The binder, a nanobody, covered a strand of its target, the loop leading into that strand, and parts of a neighbouring strand and a helix. The target was a bacterial Roadblock/LAMTOR2 domain-containing protein.

Target sequence: MITDKKGEAAVSDIEQWANRITTSVDAQMAASVYYDEDSSTYVLRLAKGNRVLLFRLSEAQVQTREREEECEKTLRGKIKGLSS

Starting nanobody: QVQLQESGGGLVQAGGSLRLSCTTSGFTGRILTVSWFRQAPGEEREFVGAISLFDGNTYYADSVKGRFTISRDNAKNTFYLQMNSLKTEDTAVYYCAASDFVLIDHSLEGGYDYWGQGTQVTVSS

Folding the sequences together gives this model.
């Protein structure tokens, strides 16, 4: 699993996970993460140049070991979309 | 493929109002920014305003702040530019544009991958 933490406390773990994968695909990209309390989701912000791609992962997605591959596939697809 | 079509342009007297529409079709579910640009004859295309579909925030060029408003109607896949207190210098072809991304600088044309054909707005004195 990406993190065993909840809410805001998990942001650093998710951000480190996202940057590790982002760097492996496109070193010119940066990832940042914040917690959206109203929706109980993490907002992942991928940036390259003038373009920013935003998408969400749920607490269940990041806390479930069996869903880590699903989350990684989603992130890699977004990285590819932003790189084009 | 995303397609954009503007409508609502026409002739209006200075001080009047006009509402432009931008209808979106195709794979529109990934669009995160919609904007309006305008181009007067012999001039470069200039930014008018934008709306972020991620958070609903709007952004406007200084020349139109307080007079123009961007809004959306999700049920119809339509975006509006409400233009009030129109001036002769607002005369231009108005374009809607869209991006799959949130943009750091909304005024850069290169950030937009989809463009409409334009609609003429003419403001008479």
């Amino acid at each position: 699993m990406i993190t065993d933490k909840k809410g805001e406390a998990a942001v650093s773990d998710i951000e480190q996970w996202a940057n590790r994968i982002t760097t492996s695909v496109d070193a010119q990209m940066a990832a940042s993460v914040y917690y959206d309390e109203d929706s109980s989701t993490y907002v992942l912000r991928l940036a390259k140049g003038n373009r920013v791609l935003l998408f969400r992962l749920s607490e269940a997605q990041v806390q479930t070991r069996e869903r880590e591959e699903e989350c990684e596939k989603t992130l890699r697809g977004k990285i590819k979309g932003l790189s084009s | 493929q995303v397609q954009l079509q503007e409508s609502g342009g026409g002739l209006v007297q200075a001080g009047g109002s006009l509402r432009l529409s931008c209808t979106t079709s195709g794979f529109t579910g990934r669009i995160l920014t919609v904007s309006w640009f305008r181009q007067a004859p012999g001039e470069e295309r200039e930014f008018v305003g934008a709306i972020s579909l991620f958070d609903g925030n709007t952004y406007y060029a200084d020349s139109v702040k307080g007079r123009f408003t961007i809004s959306r109607d999700n049920a119809k896949n339509t975006f509006y530019l409400q233009m009030n207190s129109l001036k002769t210098e607002d005369t231009a072809v108005y374009y809607c544009a869209a991006s799959d991304f949130v943009l750091i600088d909304h005024s850069l044309e290169g950030g937009y991958d989809y463009w409409g054909q334009g609609t003429q707005v003419t403001v008479s004195s």

The nanobody's CDR3 ran along target residues Asn50 to Leu54, forming backbone hydrogen bonds with Asn50 and Val52, while its CDR2 rested on target Val43 and Leu54. All structures here were predicted, and every outcome was computed from them rather than measured. Each candidate was built from, and compared with, the best design up to that point, called the parent sequence. Mutations always refer to the nanobody.

## Candidate 1: Phe101His

Phe101His changed a CDR3 ring that lay against target Arg51, Val52, Leu53, Gly81 and Leu82. Predicted affinity was lower, and the parent sequence was kept. The candidate could not be placed reliably on the target, but histidine, being smaller and more polar, probably suited this largely nonpolar patch less well.

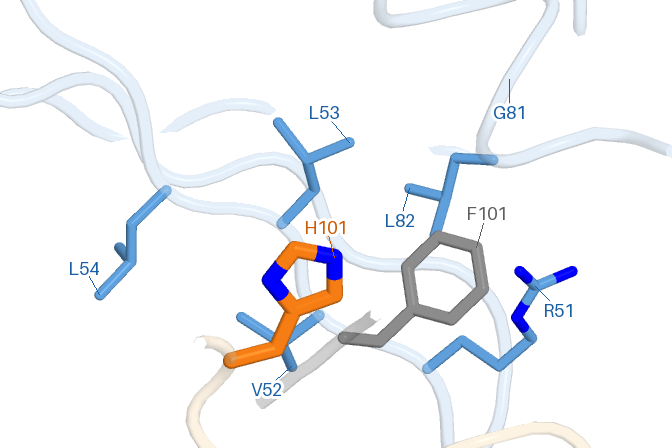
Phe101His is shown with the old side chain in gray, the new one in orange, and target residues including Arg51, Leu53 and Leu82 in blue. Only one of the repeated predictions is pictured each time, with dashes for its possible hydrogen bonds; some don't hold up in repeat predictions, and the text doesn't count them.

## Candidate 2: Asp100Leu, Leu108His and Asp113Tyr

Asp100Leu and Leu108His altered residues that only grazed target Leu53 and Asn50, respectively, while Asp113Tyr replaced the salt-bridge partner of target Arg51. The candidate scored below the parent sequence. Its binding mode was uncertain. Losing the charge pair is a plausible cause, although the three mutations were not tested separately.

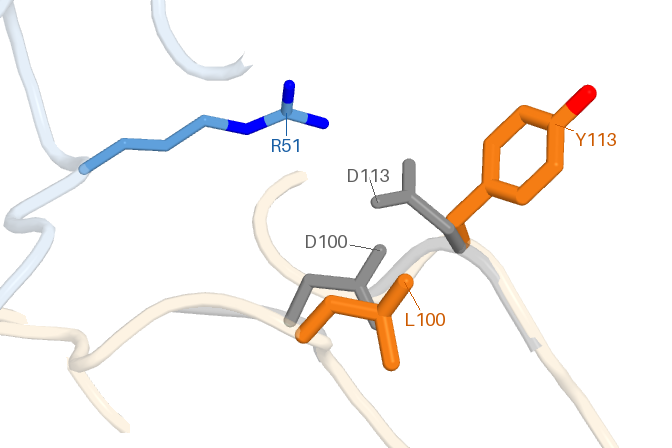
Asp100Leu and Asp113Tyr are overlaid on the parent's pose, with target Arg51.

## Candidate 3: Gly111Asp

Gly111Asp added a side chain where CDR3 had barely reached target Asn50. Predicted affinity was higher, and this candidate became the parent sequence. Asp111 hydrogen-bonded to that asparagine and packed against it. The gain probably came from giving the target's polar loop a side-chain partner, which glycine cannot supply.

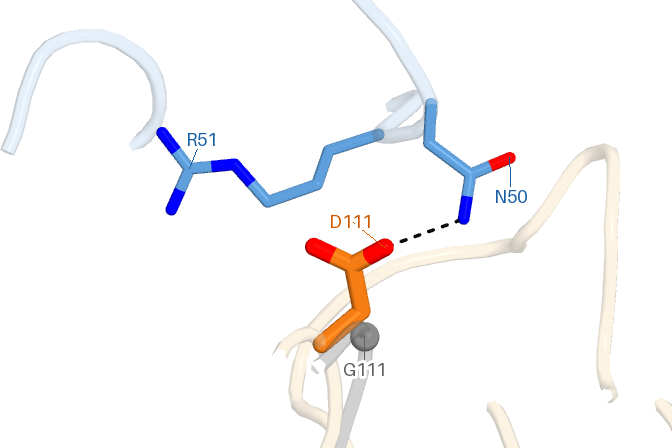
Gly111Asp is shown beside target Asn50 and Arg51.

## Candidate 4: Asp105Gln

Asp105Gln changed a residue linked to target Asn50 by a backbone hydrogen bond. The mutation was expected to hurt badly, and no dependable pose emerged. A backbone bond alone does not explain such sensitivity to the side chain. Perhaps the short, charged aspartate helped hold CDR3 in shape.

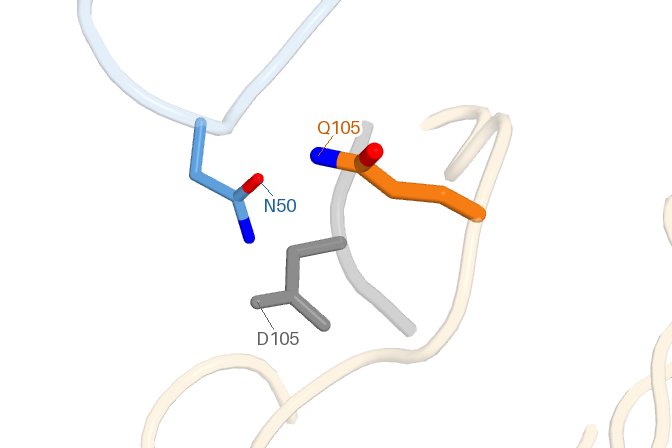
Asp105Gln is overlaid on the parent's pose near target Asn50.

## Candidate 5: Ile104Asp

Ile104Asp put a charge in place of a residue that packed against target Asn50 and Val52 and hydrogen-bonded to the former through its backbone. This candidate scored far below the parent sequence. Its placement was unresolved, but pressing a carboxylate against valine would probably cost both hydration and nonpolar contact.

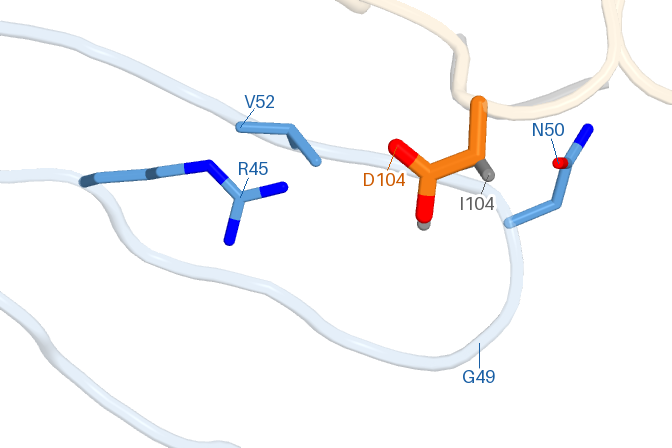
Ile104Asp is overlaid on the parent's pose among target Arg45, Gly49, Asn50 and Val52.

## Candidate 6: Phe54Trp, Ile104Val and Leu108Thr

Phe54Trp enlarged the CDR2 ring lying on target Val43 and Leu54. Ile104Val shortened a side chain touching target Asn50 and Val52, and Leu108Thr replaced one that by now packed against target Asn50. Predicted affinity was much higher, and all three mutations entered the parent sequence.

Trp54 kept the old ring's contacts and also reached target Arg56. Val104 retained its backbone bonds but lost touch with target Val52, and Thr108 only brushed target Asn50. The broad indole, a good partner for arginine, may explain the gain, though this candidate did not isolate it.

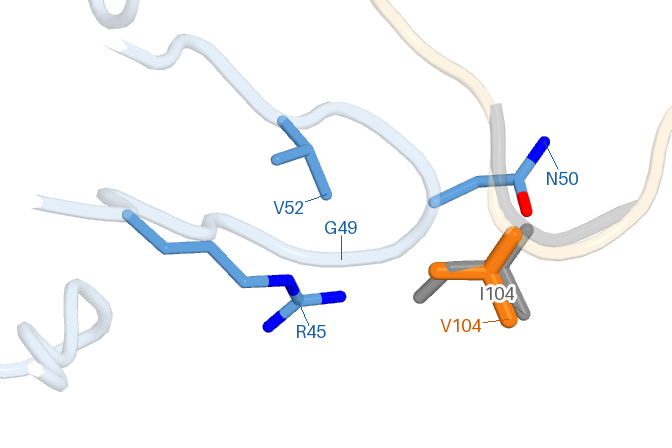
Ile104Val is shown with target Arg45, Gly49, Asn50 and Val52.

## Candidate 7: Phe101Trp, Leu103Phe and Asp111Asn

Phe101Trp enlarged the ring against target Arg51, Val52, Leu53 and Leu82, and Leu103Phe added bulk against target Arg51. Asp111Asn neutralized a residue that bonded to target Asn50 and, in this parent, also formed a salt bridge with target Arg51. Together they were expected to hurt severely. With no trustworthy model of the complex, crowding and the lost charge both remain possible reasons.

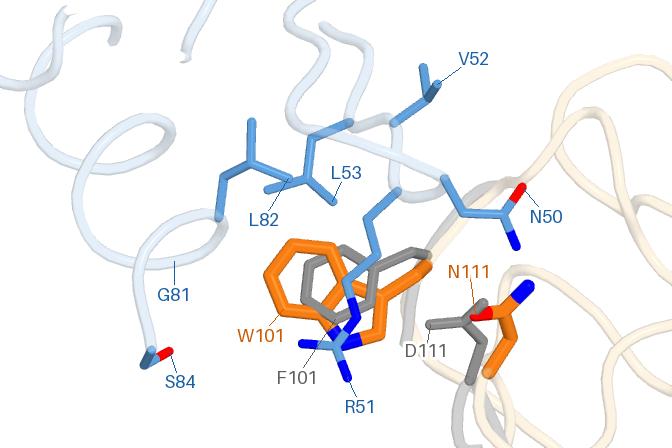
Phe101Trp and Asp111Asn are overlaid on the parent's pose, with target residues including Asn50, Arg51, Leu53 and Leu82.

## Candidate 8: Leu32Asn and Val104Ile

Leu32Asn changed a CDR1 residue that skimmed target Leu53, and Val104Ile restored isoleucine where valine contacted only target Asn50. The candidate scored above the parent sequence and replaced it. Ile104 regained its packing against target Val52 and kept its backbone bonds, while Asn32 remained peripheral. The recovered nonpolar contact is a likely contributor, but an effect of Asn32 cannot be excluded.

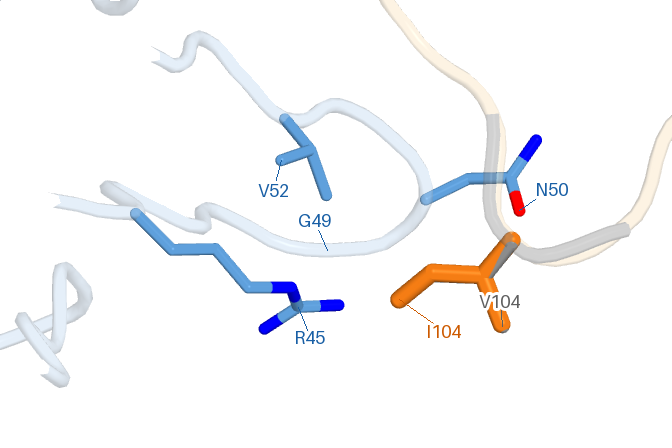
Val104Ile is shown among target Arg45, Gly49, Asn50 and Val52.

## Candidate 9: Val102Trp

Val102Trp enlarged a residue that paired backbone to backbone with target Val52 and nestled against target Val52 and Leu54. Predicted affinity was far lower. Tryptophan kept the same bond and packing partners, so the contacts do not explain the result. Its bulk may have been awkward to fit where the two backbones ran so close.

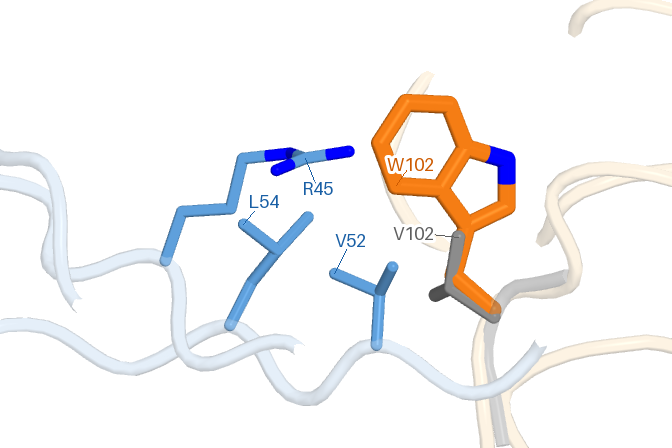
Val102Trp is shown with target Arg45, Val52 and Leu54.

## Candidate 10: Phe101Trp and Leu103Arg

Phe101Trp changed the ring now touching target Arg51, Leu53 and Leu82, while Leu103Arg replaced the leucine lying on target Arg51. The pair scored far below the parent sequence and gave no reliable pose. The new arginine may have repelled the target's arginine, the tryptophan may have been too large, or both.

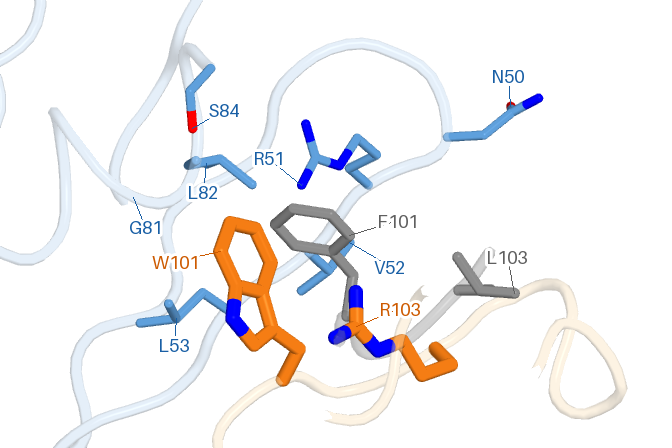
Phe101Trp and Leu103Arg are shown with target residues including Arg51, Leu53 and Leu82.

## Candidate 11: Asp111Gln

Asp111Gln substituted a longer, neutral side chain for the aspartate that engaged target Asn50 and Arg51. It was expected to hurt greatly, and the complex could not be modelled with confidence. Glutamine can form hydrogen bonds but not a salt bridge, which suggests that charge, short reach or both mattered here.

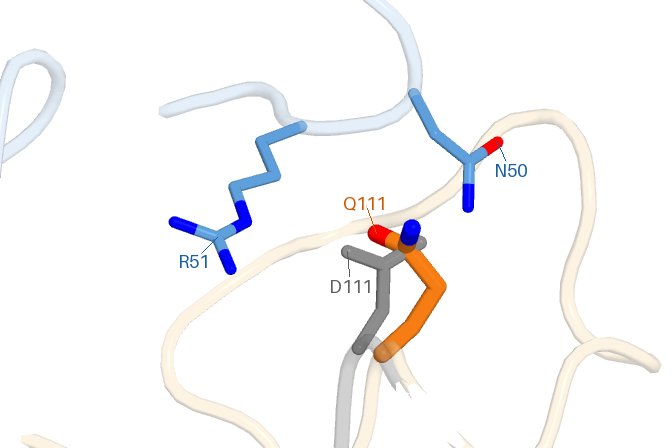
Asp111Gln is overlaid on the parent's pose beside target Asn50 and Arg51.

## Candidate 12: Ser52Asp, Trp54Phe and Asp111Leu

Ser52Asp changed a CDR2 residue with no consistent target contact. Trp54Phe shrank the ring on target Val43, Leu54 and Arg56, and Asp111Leu replaced the polar partner of target Asn50 and Arg51. Predicted affinity was much lower. No clear binding mode was found, but the combination probably weakened two separate parts of the interface.

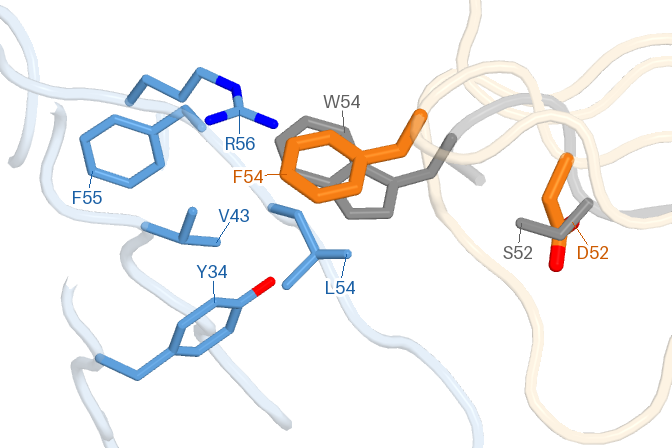
Trp54Phe and Ser52Asp are shown with target residues including Val43, Leu54 and Arg56.

## Candidate 13: Asp111Gly

Asp111Gly restored the starting residue where aspartate hydrogen-bonded to target Asn50 and paired with target Arg51. The candidate scored far below the parent sequence. Gly111 made only faint contact with the asparagine, the salt bridge vanished, and nanobody Leu103 also lost its packing against target Arg51. The aspartate may therefore have held that arginine in position for the leucine, an example of one contact supporting another.

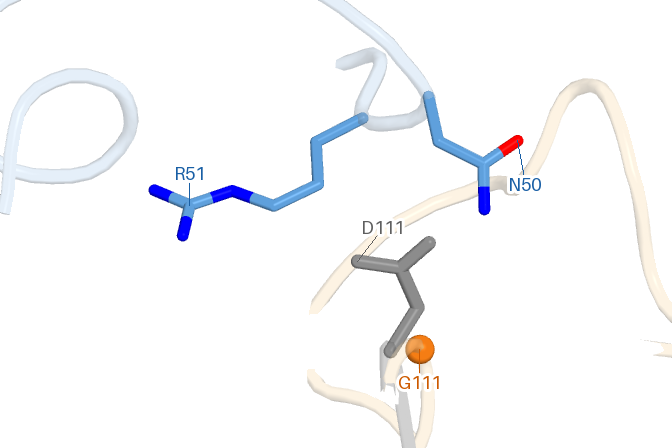
Asp111Gly is shown next to target Asn50 and Arg51.

## Candidate 14: Asp100Pro and Thr108Leu

Asp100Pro and Thr108Leu altered residues in glancing contact with target Leu53 and Asn50, respectively. Predicted affinity was essentially unchanged, so the parent sequence stayed. Pro100 remained marginal, while Leu108 packed against target Asn50. Both positions seemed tolerant, unless opposing effects cancelled, and the added contact brought no net gain.

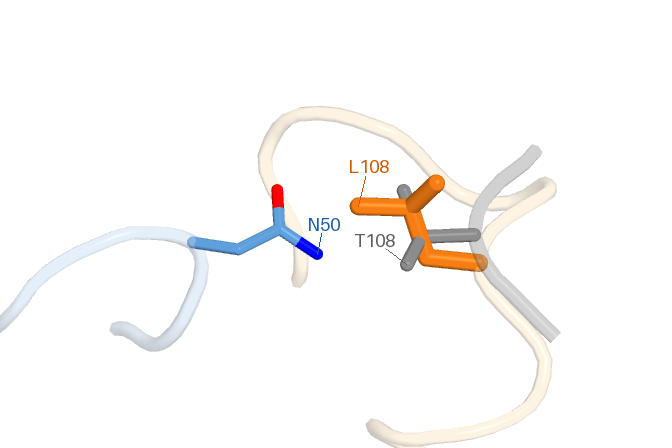
Thr108Leu is shown beside target Asn50.

## Candidate 15: Leu103Ser

Leu103Ser placed a small polar residue where leucine leaned on target Arg51. This mutation was expected to hurt substantially, and it left the pose uncertain. Arginine has a hydrocarbon stem beneath its charged tip, and leucine probably covered it in a way serine could not.

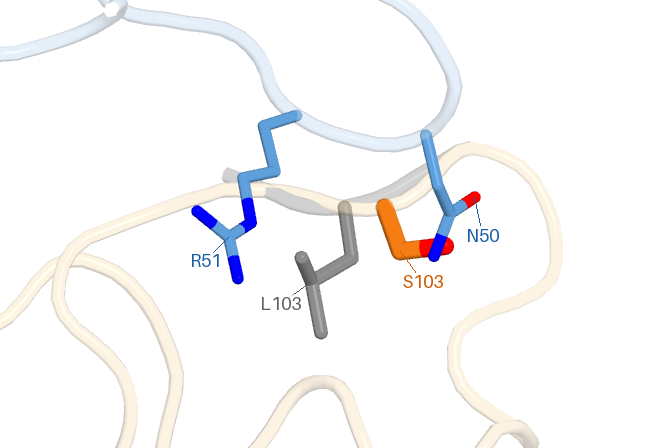
Leu103Ser is overlaid on the parent's pose with target Asn50 and Arg51.

## Candidate 16: Asn32Asp, Trp54Phe and Val102Ile

Asn32Asp added a charge to a residue that grazed target Leu53. Trp54Phe reduced the ring on target Val43, Leu54 and Arg56, and Val102Ile lengthened the side chain on target Val52 and Leu54. The candidate scored far below the parent sequence.

Asp32 made no lasting contact, Phe54 touched only target Leu54, and Ile102 preserved the valine's interactions. The smaller CDR2 footprint is a reasonable explanation, although the other two mutations may have contributed.

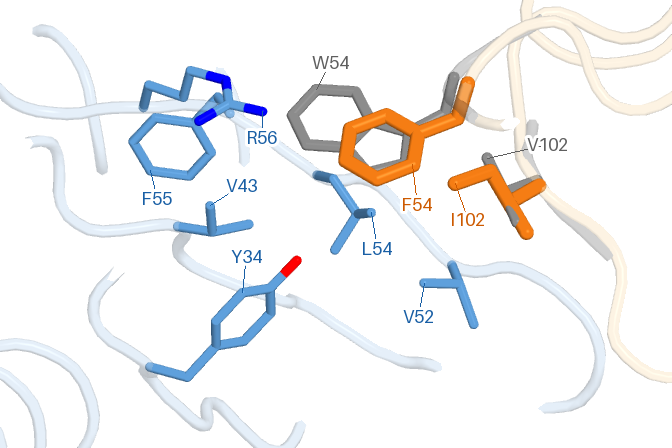
Val102Ile and Trp54Phe are shown with target residues including Val43, Val52, Leu54 and Arg56.

## Candidate 17: Phe101Leu, Leu103Lys and Asp105Leu

Phe101Leu removed the ring against target Arg51, Leu53 and Leu82. Leu103Lys put a positive charge on the residue touching target Arg51, and Asp105Leu changed one with a backbone bond to target Asn50. Predicted affinity was far lower, and no convincing pose was obtained. Reduced packing, charge repulsion and an altered loop shape could each have played a part.

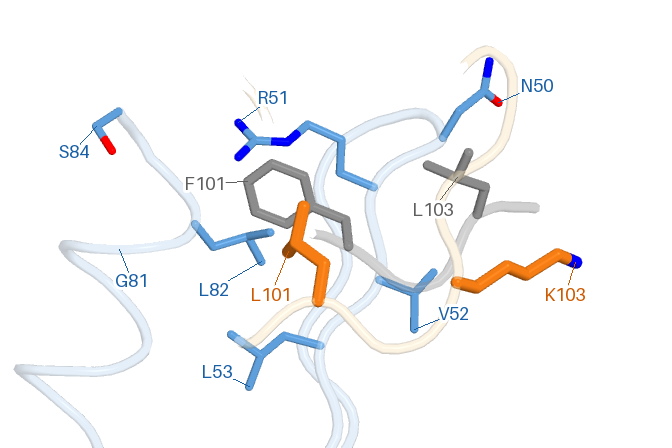
Phe101Leu and Leu103Lys are shown with target residues including Asn50, Arg51, Leu53 and Leu82.

## The resulting design

Candidate 8 was the best design overall. It carried Leu32Asn, Phe54Trp, Leu108Thr and Gly111Asp, with position 104 back at its original isoleucine. Its predicted affinity was much higher than that of the starting nanobody, and its interface was modelled with confidence.

Final sequence: QVQLQESGGGLVQAGGSLRLSCTTSGFTGRINTVSWFRQAPGEEREFVGAISLWDGNTYYADSVKGRFTISRDNAKNTFYLQMNSLKTEDTAVYYCAASDFVLIDHSTEGDYDYWGQGTQVTVSS

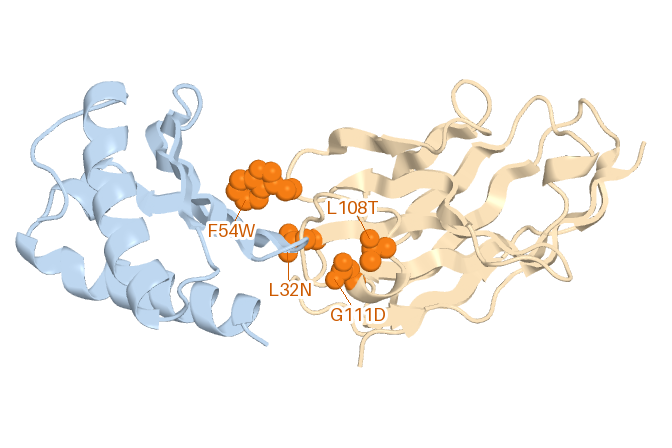
The whole final complex is shown with the target in pale blue, the nanobody in pale orange, and the side chains that differ from the start as orange spheres.

## What the predictions favored

The predictions favored a CDR3 whose backbone paired with target Val52 and Asn50 through nanobody positions 102 and 104, supported by nonpolar side chains of particular sizes. In the preferred arrangement, Phe101 lay on target Arg51, Leu53 and Leu82, Val102 on target Val52 and Leu54, Leu103 on target Arg51, and Ile104 on target Asn50 and Val52.

Around this core, they favored short acidic side chains: Asp111 to engage target Asn50 and Arg51, and Asp105, whose side-chain role was less clear. In CDR2, the best designs had a broad aromatic residue, Trp54, spanning target Val43, Leu54 and Arg56, though it was never tested alone. Nanobody positions 32, 100 and 108 lay at the margin and showed no clear preference of their own.

The single mutations argued against histidine at nanobody position 101, great bulk at 102, a small polar residue at 103, a negative charge at 104, and giving up the aspartate at 105 or 111. Less directly, the combinations argued against resizing Phe101, shrinking Trp54, or placing a positive charge next to target Arg51.